# Side-chain changes in an antibody Fv designed against a TrmB family regulator

The target was a TrmB family transcriptional regulator from Clostridioides difficile, or possibly one domain of it. The site lay on a group of helices and their adjoining loops, a surface that mixes aromatic, polar and charged side chains.

Target sequence: MDNIINELQNIGFTKYESQIYISLLKESPLTGYEISKLSGVPQSKVYENITKLLNNNIIINVGTDPIKYIPINPNELLKNKKKEFDNSMDNLKNSLQILNKSKSVEYVLNIKGEKNILKKAIEMIKMQNKKL

Starting Fv: VH: EVQLLESGGGLVQPGGSLRLSCAASGFTSSLTTMAWVRQAPGKGLEWVSRIYIEFGTTHYADSVKGRFTISRDNSKNTLYLQMNSLRAEDTAVYYCAGHSFDLGASGNVMSSNQFPHWGQGTLVTVSS VL: DIQMTQSPSSLSASVGDRVTITCRASQSDDDDLAWYQQKPGKAPKLLIYKASTLQTGVPSRFSGSGSGTEFSLTISGLQPDDFATYYCQQADDTSITFGQGTKVEIK

A model of the two together, with the target as the first chain:
Amino acid sequence: MDNIINELQNIGFTKYESQIYISLLKESPLTGYEISKLSGVPQSKVYENITKLLNNNIIINVGTDPIKYIPINPNELLKNKKKEFDNSMDNLKNSLQILNKSKSVEYVLNIKGEKNILKKAIEMIKMQNKKL
Amino acid sequence: EVQLLESGGGLVQPGGSLRLSCAASGFTSSLTTMAWVRQAPGKGLEWVSRIYIEFGTTHYADSVKGRFTISRDNSKNTLYLQMNSLRAEDTAVYYCAGHSFDLGASGNVMSSNQFPHWGQGTLVTVSS
Amino acid sequence: DIQMTQSPSSLSASVGDRVTITCRASQSDDDDLAWYQQKPGKAPKLLIYKASTLQTGVPSRFSGSGSGTEFSLTISGLQPDDFATYYCQQADDTSITFGQGTKVEIK
């Protein structure tokens, strides 16, 4: 159980969001009250976390009076998270290159192997951040 | 358009009782948390009581425990504060405050203990 | 059981000034801090929730910052409409606590 929570946190869930999603996978549909009782998420935190999950299309609301919630299918969740992550990686490549404006130094000569090149690049980034 | 409207304030003698009402209207989503907050003349805001609506769980400030009771009527969408054994220091404007379930907000999602909805208050005066 | 201390208790400033109000909590509780504005004879109005997020309809000259136990409300370019008392607020599972308030007076 803690391993599942840890893995969900690795893909962007908070602890409370993980507890709610897991509870809904075990039993759904549930009201906000039932979610709080079954997930252990405090009464003071449950509605804001339900809202976060709704806004991210990880759960959906069904019915009215009372409103109940169901989770999206885990396969669909994971597919969506992978796509989201890939898009962010592509956008970050462009954005990070724009921020990487330090003076050019041609290091290719005399650097052996990909490991040495990567290690040197990391050192240069660290020196830039310290000077800023 | 959402509204909270307090009523039931007035003049009462020490040791007396009074019941405040807060009528909620115009809410399309469920209220999650409601509270009574008071302000003595010339003083700051002081929390009095809170209810988590769906749970029925209630909490009270130490200064009013055992004397005040928060409750609500599910069918009337009305919050109450029963005030017994009133003292001079209970003299204040009493505000009703509420949080409703807020879908689709951009940025950080609001905590249920943060109150976007307030009534205009009702004055309670405890005096001989 | 959270205790909240605001400073200063009052301040005077001119239109156009930048003013900062601070709020110190006795316990760390995420970014669950709210700021309210109250004008004389009126109910409080929520300005900022979750420490830094502006409530709908609040002018962008208001901003909030901080985390843990130290929080600030900043008004950039103070306007005559900003003459009011400001309160910070947090909650735990059993209680709600407001700061003592900071009165902002326009010179």

Residues are numbered sequentially along each chain, not by an antibody numbering scheme. Binder residues are marked VH or VL, and unmarked residues belong to the target. Every structure and every effect on binding described here was computed, not measured.

In the starting model, CDR-H2 lay against Y33, Q43, S44 and Y47, while CDR-H3 reached along the helix carrying E48, T51, K52 and N55. VL D30 and VL D32 formed salt bridges with K45, and VL K50 formed one with E48. Each mutant was made from, and compared with, the best design up to that point, called the parent sequence.

## 1. VH M110Y

The change put tyrosine in place of VH M110, a CDR-H3 residue that only grazed E48. Our calculations indicated that it disfavored complex formation, and the parent sequence was kept. The tyrosine likewise only grazed E48, so the contacts did not explain the loss.

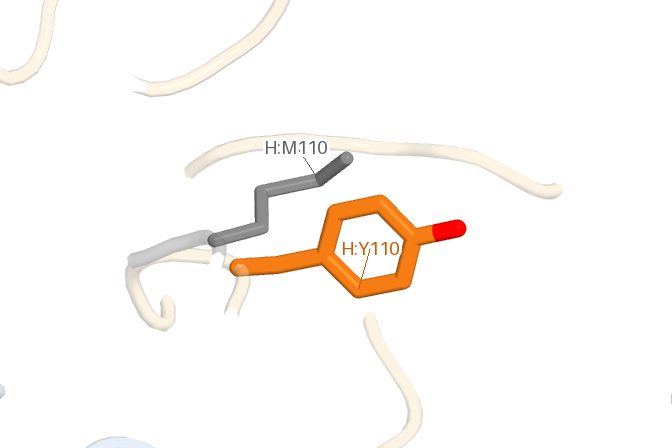
VH M110Y, with the old side chain gray and the new one orange; target residues, blue in these close-ups, are too distant to be drawn here. In every panel, a dashed line is a polar contact in that particular model; only those that persist from model to model count as bonds in the text.

## 2. VH F55G

This change removed the side chain of VH F55 in CDR-H2, which rested against Y33, S36, Q43, V46 and Y47. The mutant was predicted to stick to the target better than the parent sequence, and it became the new parent.

The glycine made no lasting contact with the target, but neighboring VH E54 gained a hydrogen bond to the backbone of G32. Removing the ring, or adding glycine's backbone freedom, may have let the glutamate settle more closely. A side chain can touch much of a site without being the best occupant of its position.

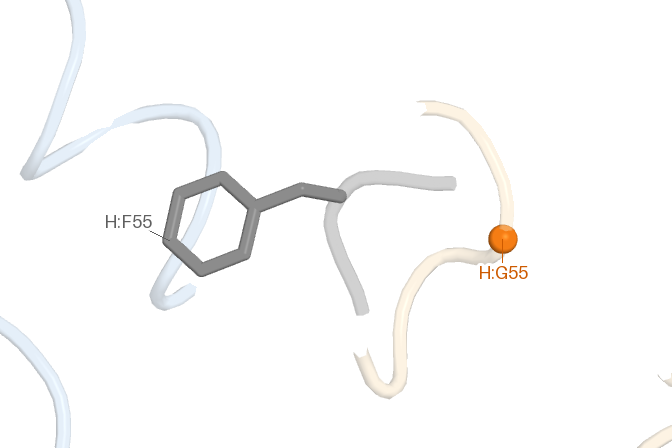
VH F55G, with the earlier binder superimposed on the mutant's pose and no target residue near enough to be drawn.

## 3. VH V109D

Aspartate replaced VH V109, a CDR-H3 residue that lay against E48, T51 and K52. Per the model, binding moved downward, and the change was dropped.

The aspartate barely reached E48. VH N108 and VH S112 picked up contacts with T51 and S44, respectively, but hydrogen bonds were lost from VH E54 to G32, VH T57 to Q43 and VH A105 to N55. Valine probably suited the nonpolar portions of the helix's side chains, whereas a carboxylate is costly to shield from water and could be repelled by E48.

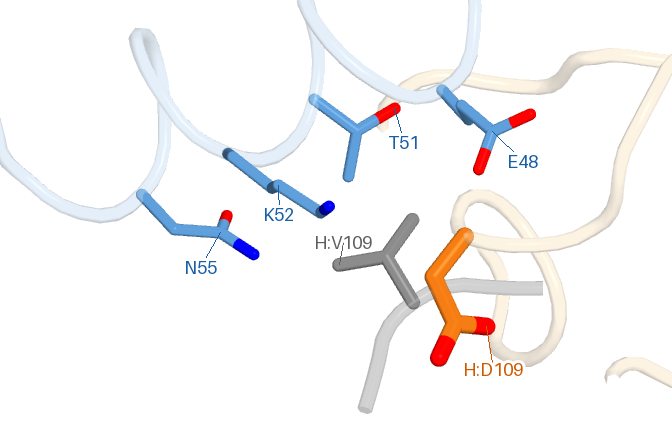
VH V109D beside target residues E48, T51, K52 and N55.

## 4. VH N113D

VH N113 in CDR-H3, which brushed S44, was changed to aspartate. The mutant's predicted grip on the target was looser than before, so the parent sequence stood.

The aspartate held no persistent contact, and the hydrogen bond from VH T57 to Q43 disappeared. The change preserves size but exchanges a hydrogen-bond donor for a negative charge, which may have unsettled the loop.

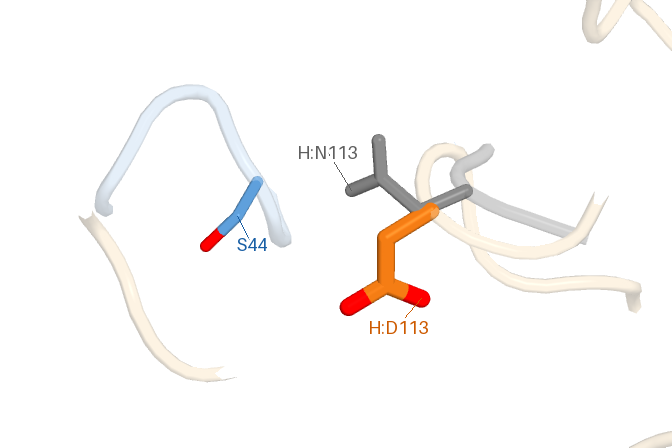
VH N113D beside target residue S44.

## 5. VH Y52D

Aspartate was substituted for VH Y52 in CDR-H2, which in the parent sequence lay against Q43, S44 and Y47. As a variant of that parent, it was predicted to be a much weaker binder and was discarded.

The complex could no longer be modelled reliably, so no new contacts could be assigned. A short, charged side chain was presumably a poor substitute for a broad ring.

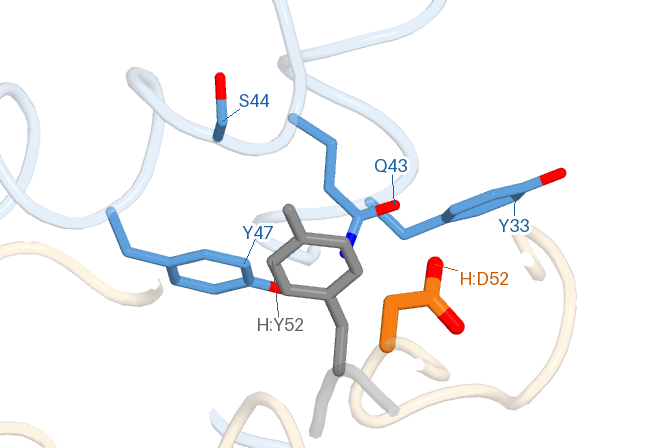
VH Y52D with target residues Y33, Q43, S44 and Y47.

## 6. VH Y52S

The same tyrosine, with its contacts to Q43, S44 and Y47, was changed to serine. The computed affinity declined sharply, and the tyrosine was retained.

Again no dependable binding arrangement emerged. Serine is uncharged and keeps a hydroxyl, though much nearer the backbone, which suggested that lost bulk mattered even without an added charge.

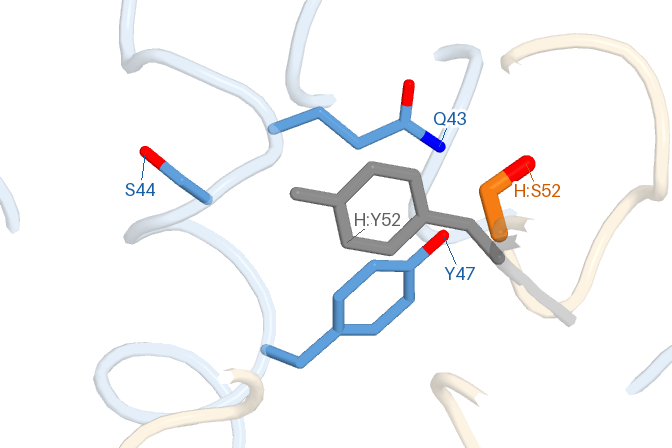
VH Y52S, superimposed on the earlier design's pose, with target residues Q43, S44 and Y47.

## 7. VH Y52G

Here glycine removed the whole VH Y52 side chain from its place against Q43, S44 and Y47. Our calculations indicated that this strongly disfavored complex formation, and the parent sequence was unchanged.

The position of the Fv on the target became uncertain. Unlike the ring at VH 55, this one appeared to provide support that the interface needed.

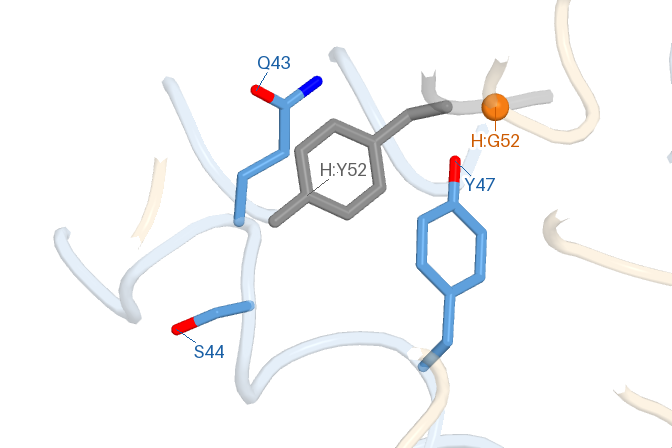
VH Y52G with target residues Q43, S44 and Y47.

## 8. VH S111V

Valine replaced VH S111, a CDR-H3 residue in glancing contact with S44 and E48. The binder bearing it was predicted to stick far less well than the parent sequence and was set aside.

No trustworthy model of the complex resulted. The serine's light contacts did not account for so large an effect, although a branched side chain lacking the hydroxyl might have crowded or reshaped the loop.

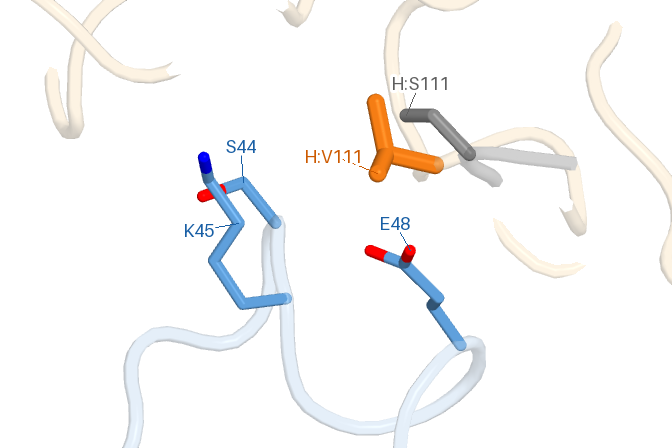
VH S111V with target residues S44, K45 and E48.

## 9. VH E54Y

This change put tyrosine in place of VH E54 in CDR-H2. The glutamate lay against Y33 and Y47 and formed hydrogen bonds with Y47 and the backbone of G32 and Y33. Per the model, binding moved steeply downward, so the glutamate stayed.

The mutant could not be placed on the target with confidence. A carboxylate is well suited to accepting hydrogen bonds from the exposed backbone NH groups at the start of a helix, and a bulky phenol probably could not reproduce that geometry.

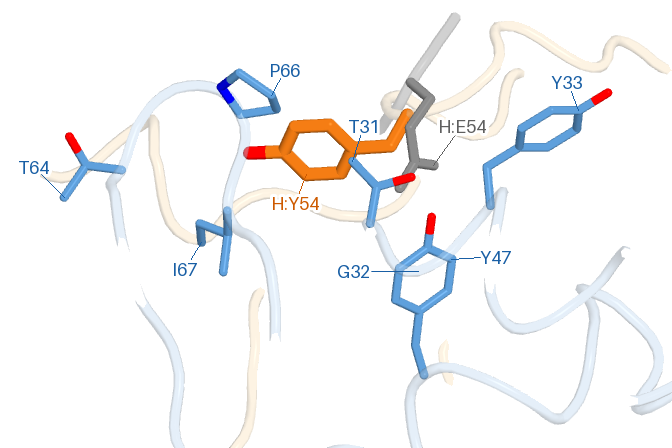
VH E54Y with nearby target residues, including G32, Y33 and Y47.

## 10. VH V109K

VH V109, seated against E48, T51 and K52, was changed to lysine. The predicted grip was much looser than before, and the change was rejected.

The lysine only skimmed E48 and made no salt bridge with it. VH F101 gained contact with T51, but VH Y52 left S44 and VH A105 lost its backbone hydrogen bond to N55. Since both charges had fared worse than valine, the position seemed to favor compact nonpolar contact.

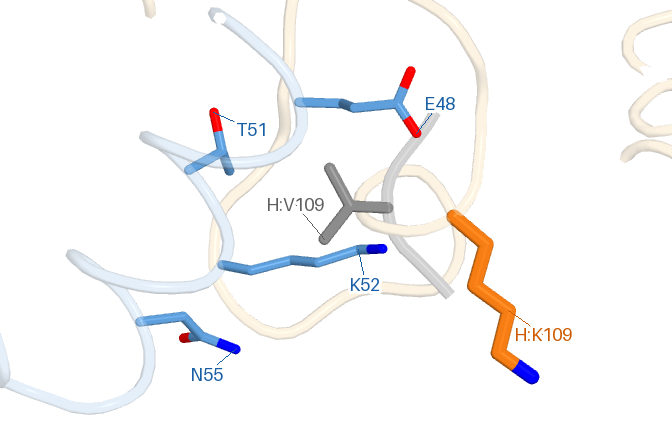
VH V109K beside target residues E48, T51, K52 and N55.

## 11. VH Y52N

Asparagine was introduced at VH Y52, where the ring met Q43, S44 and Y47. This mutant was computed to be a far weaker binder than the parent sequence and was not carried forward.

Its placement on the target was unreliable. The amide offers hydrogen bonding, but that apparently could not replace the ring's reach and surface.

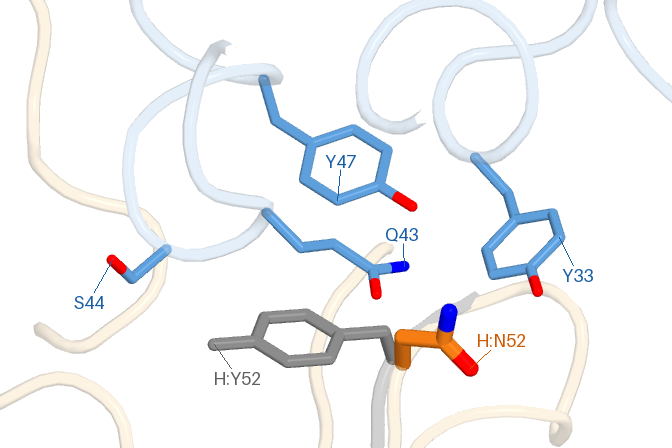
VH Y52N, overlaid on the earlier design's pose, with target residues Y33, Q43, S44 and Y47.

## 12. VH E54S

Serine replaced VH E54, the hydrogen-bond partner of G32, Y33 and Y47. The predicted affinity declined greatly, and the parent sequence was kept.

No well-defined complex was obtained. Serine was probably too short to reach the target backbone. With both a larger and a smaller neutral residue disfavored, glutamate's combination of length and charge appeared to be important.

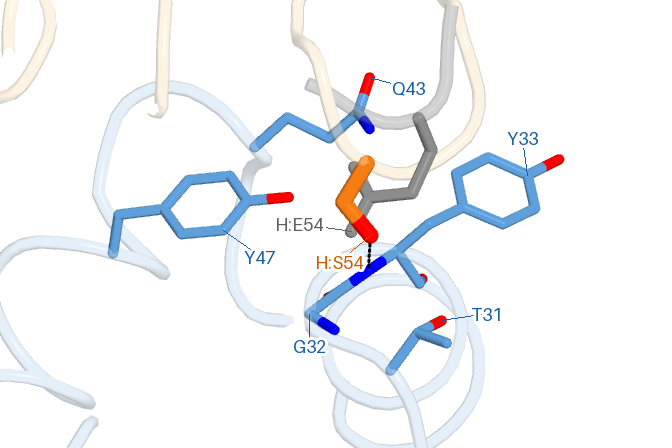
VH E54S with target residues T31, G32, Y33, Q43 and Y47.

## 13. VH Y52L

Leucine took the place of VH Y52 and its contacts with Q43, S44 and Y47. Our calculations indicated that the change heavily disfavored complex formation, and it was dropped.

Leucine kept contact only with Q43. The hydrogen bond from VH T57 to Q43 was lost, and VL K50 came close to the like-charged K45. Nonpolar character alone seemed insufficient, perhaps because a branched side chain cannot cover the same surface as a flat ring.

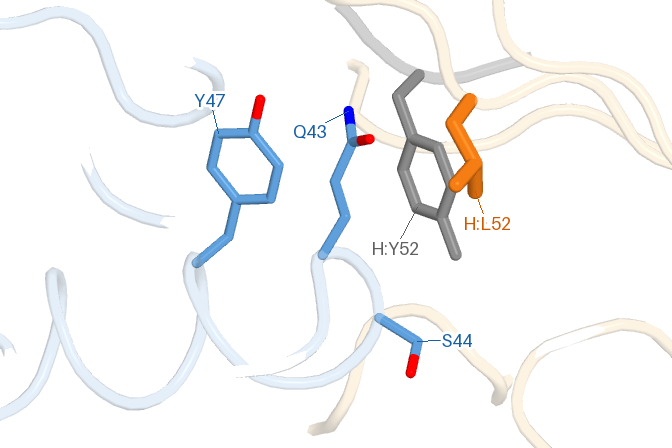
VH Y52L with target residues Q43, S44 and Y47.

## 14. VH Y52F

This change removed only the hydroxyl from VH Y52, which lay against Q43, S44 and Y47. The mutant was predicted to stick better than the parent sequence and, carrying VH F55G as well, replaced it.

Phenylalanine stayed against Q43 and S44 but no longer touched Y47. VH S112 gained contact with S44, while VL D93 lost its hydrogen bond to that residue. The ring thus appeared to be the useful part of the tyrosine. The hydroxyl may have cost more to bury than it repaid.

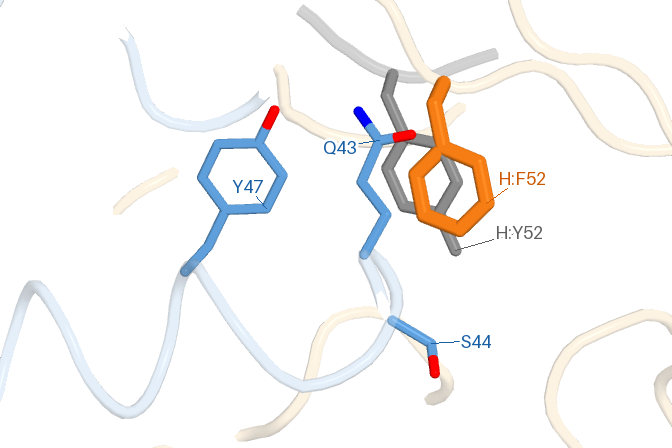
VH Y52F with target residues Q43, S44 and Y47.

## 15. VH G104K

Lysine replaced VH G104 in CDR-H3, which had no lasting target contact in the current parent sequence. Per the model, binding moved upward, and this mutant became the parent.

The lysine made only a fleeting approach to N55, too little to explain the gain. Replacing glycine may have restricted the loop's flexibility in a helpful way.

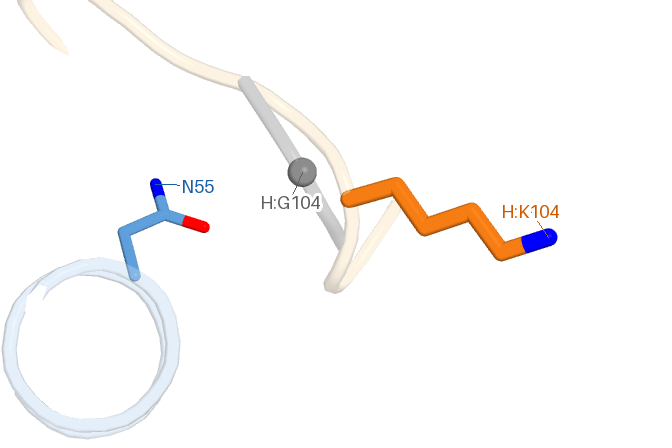
VH G104K beside target residue N55.

## 16. VH S112Y

Tyrosine was substituted for VH S112 in CDR-H3, which rested on S44 and shared a backbone-to-backbone hydrogen bond with it. The modelled grip was far looser than before, and the serine was retained.

The tyrosine preserved those interactions and also reached Y47. However, VH V109 lost contact with T51, which VH F101 now touched. The large ring probably displaced CDR-H3 from its preferred fit along the helix, outweighing the added contact.

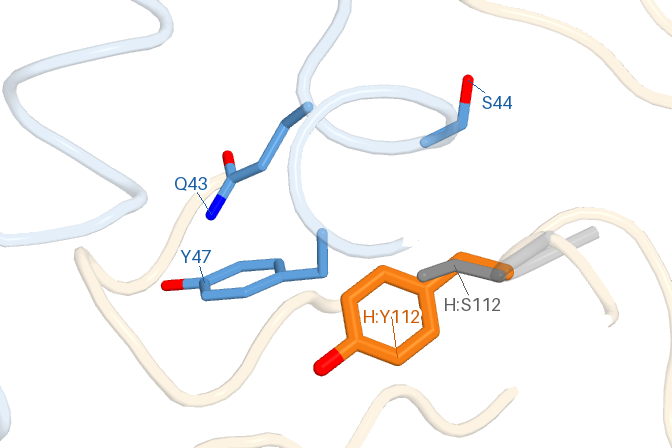
VH S112Y with target residues Q43, S44 and Y47.

## 17. VH F52L

VH F52, lying against Q43 and S44, was changed to leucine. As a variant of the parent sequence, it was predicted to be a much weaker binder and was discarded.

Leucine again touched only Q43. VH N113 gained a hydrogen bond to S44, but VH E54 lost its bond to the G32 backbone. Leucine had now fared poorly in two backgrounds, supporting the inference that this position needed a ring spanning Q43 and S44.

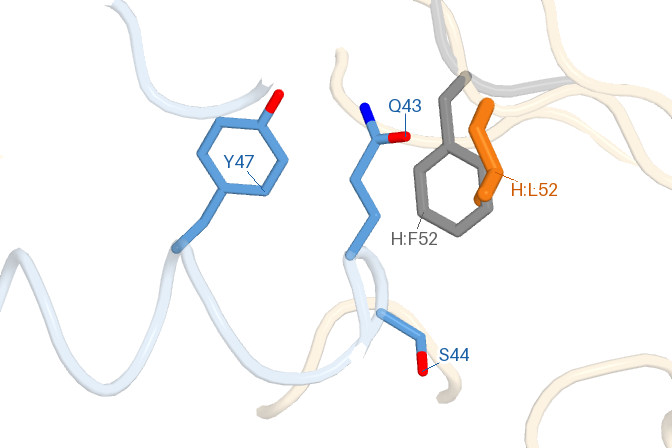
VH F52L with target residues Q43, S44 and Y47.

## The resulting design

The best design was the mutant from section 15, combining VH F55G, VH Y52F and VH G104K. It was predicted to bind far better than the starting Fv, and its interface was modelled with confidence.

Final Fv: VH: EVQLLESGGGLVQPGGSLRLSCAASGFTSSLTTMAWVRQAPGKGLEWVSRIFIEGGTTHYADSVKGRFTISRDNSKNTLYLQMNSLRAEDTAVYYCAGHSFDLKASGNVMSSNQFPHWGQGTLVTVSS VL: DIQMTQSPSSLSASVGDRVTITCRASQSDDDDLAWYQQKPGKAPKLLIYKASTLQTGVPSRFSGSGSGTEFSLTISGLQPDDFATYYCQQADDTSITFGQGTKVEIK

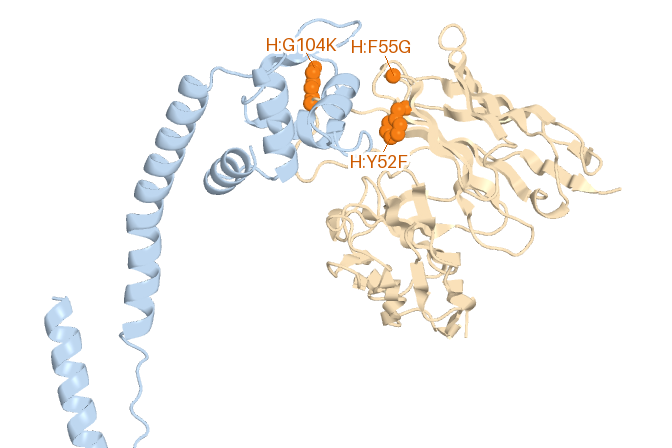
The whole final complex, with the target pale blue, the binder pale orange and the side chains that differ from the start shown as orange spheres.

## What the target wanted from a binder

In CDR-H2, the predictions favored an aromatic ring at VH 52 against Q43 and S44, with phenylalanine preferred to tyrosine. They favored glutamate at VH 54, hydrogen-bonding to Y47 and the backbone of G32 and Y33, and glycine over phenylalanine beside it at VH 55. In CDR-H3, they favored compact, nonpolar valine at VH 109 against E48 and T51, small serines at VH 111 and VH 112 near S44, and lysine over glycine at VH 104.

Other contacts in the final model were never tested by a change. VH L31 and VH F101 lay against Y47, and VH L103 covered L54, I67 and Y69. VH T57 hydrogen-bonded to Q43, as did the backbone of VH A105 to N55. VL D29 and VL D32 paired with K45, and VL K50 with E48.

The predictions argued against nonaromatic residues at VH 52, tyrosine or serine at VH 54, either charge at VH 109, aspartate at VH 113, and the bulkier replacements tried at VH 110, VH 111 and VH 112. Overall, they favored a ring over Q43 and S44, a carboxylate at the start of the G32 helix, and an uncrowded CDR-H3 along the helix bearing Y47.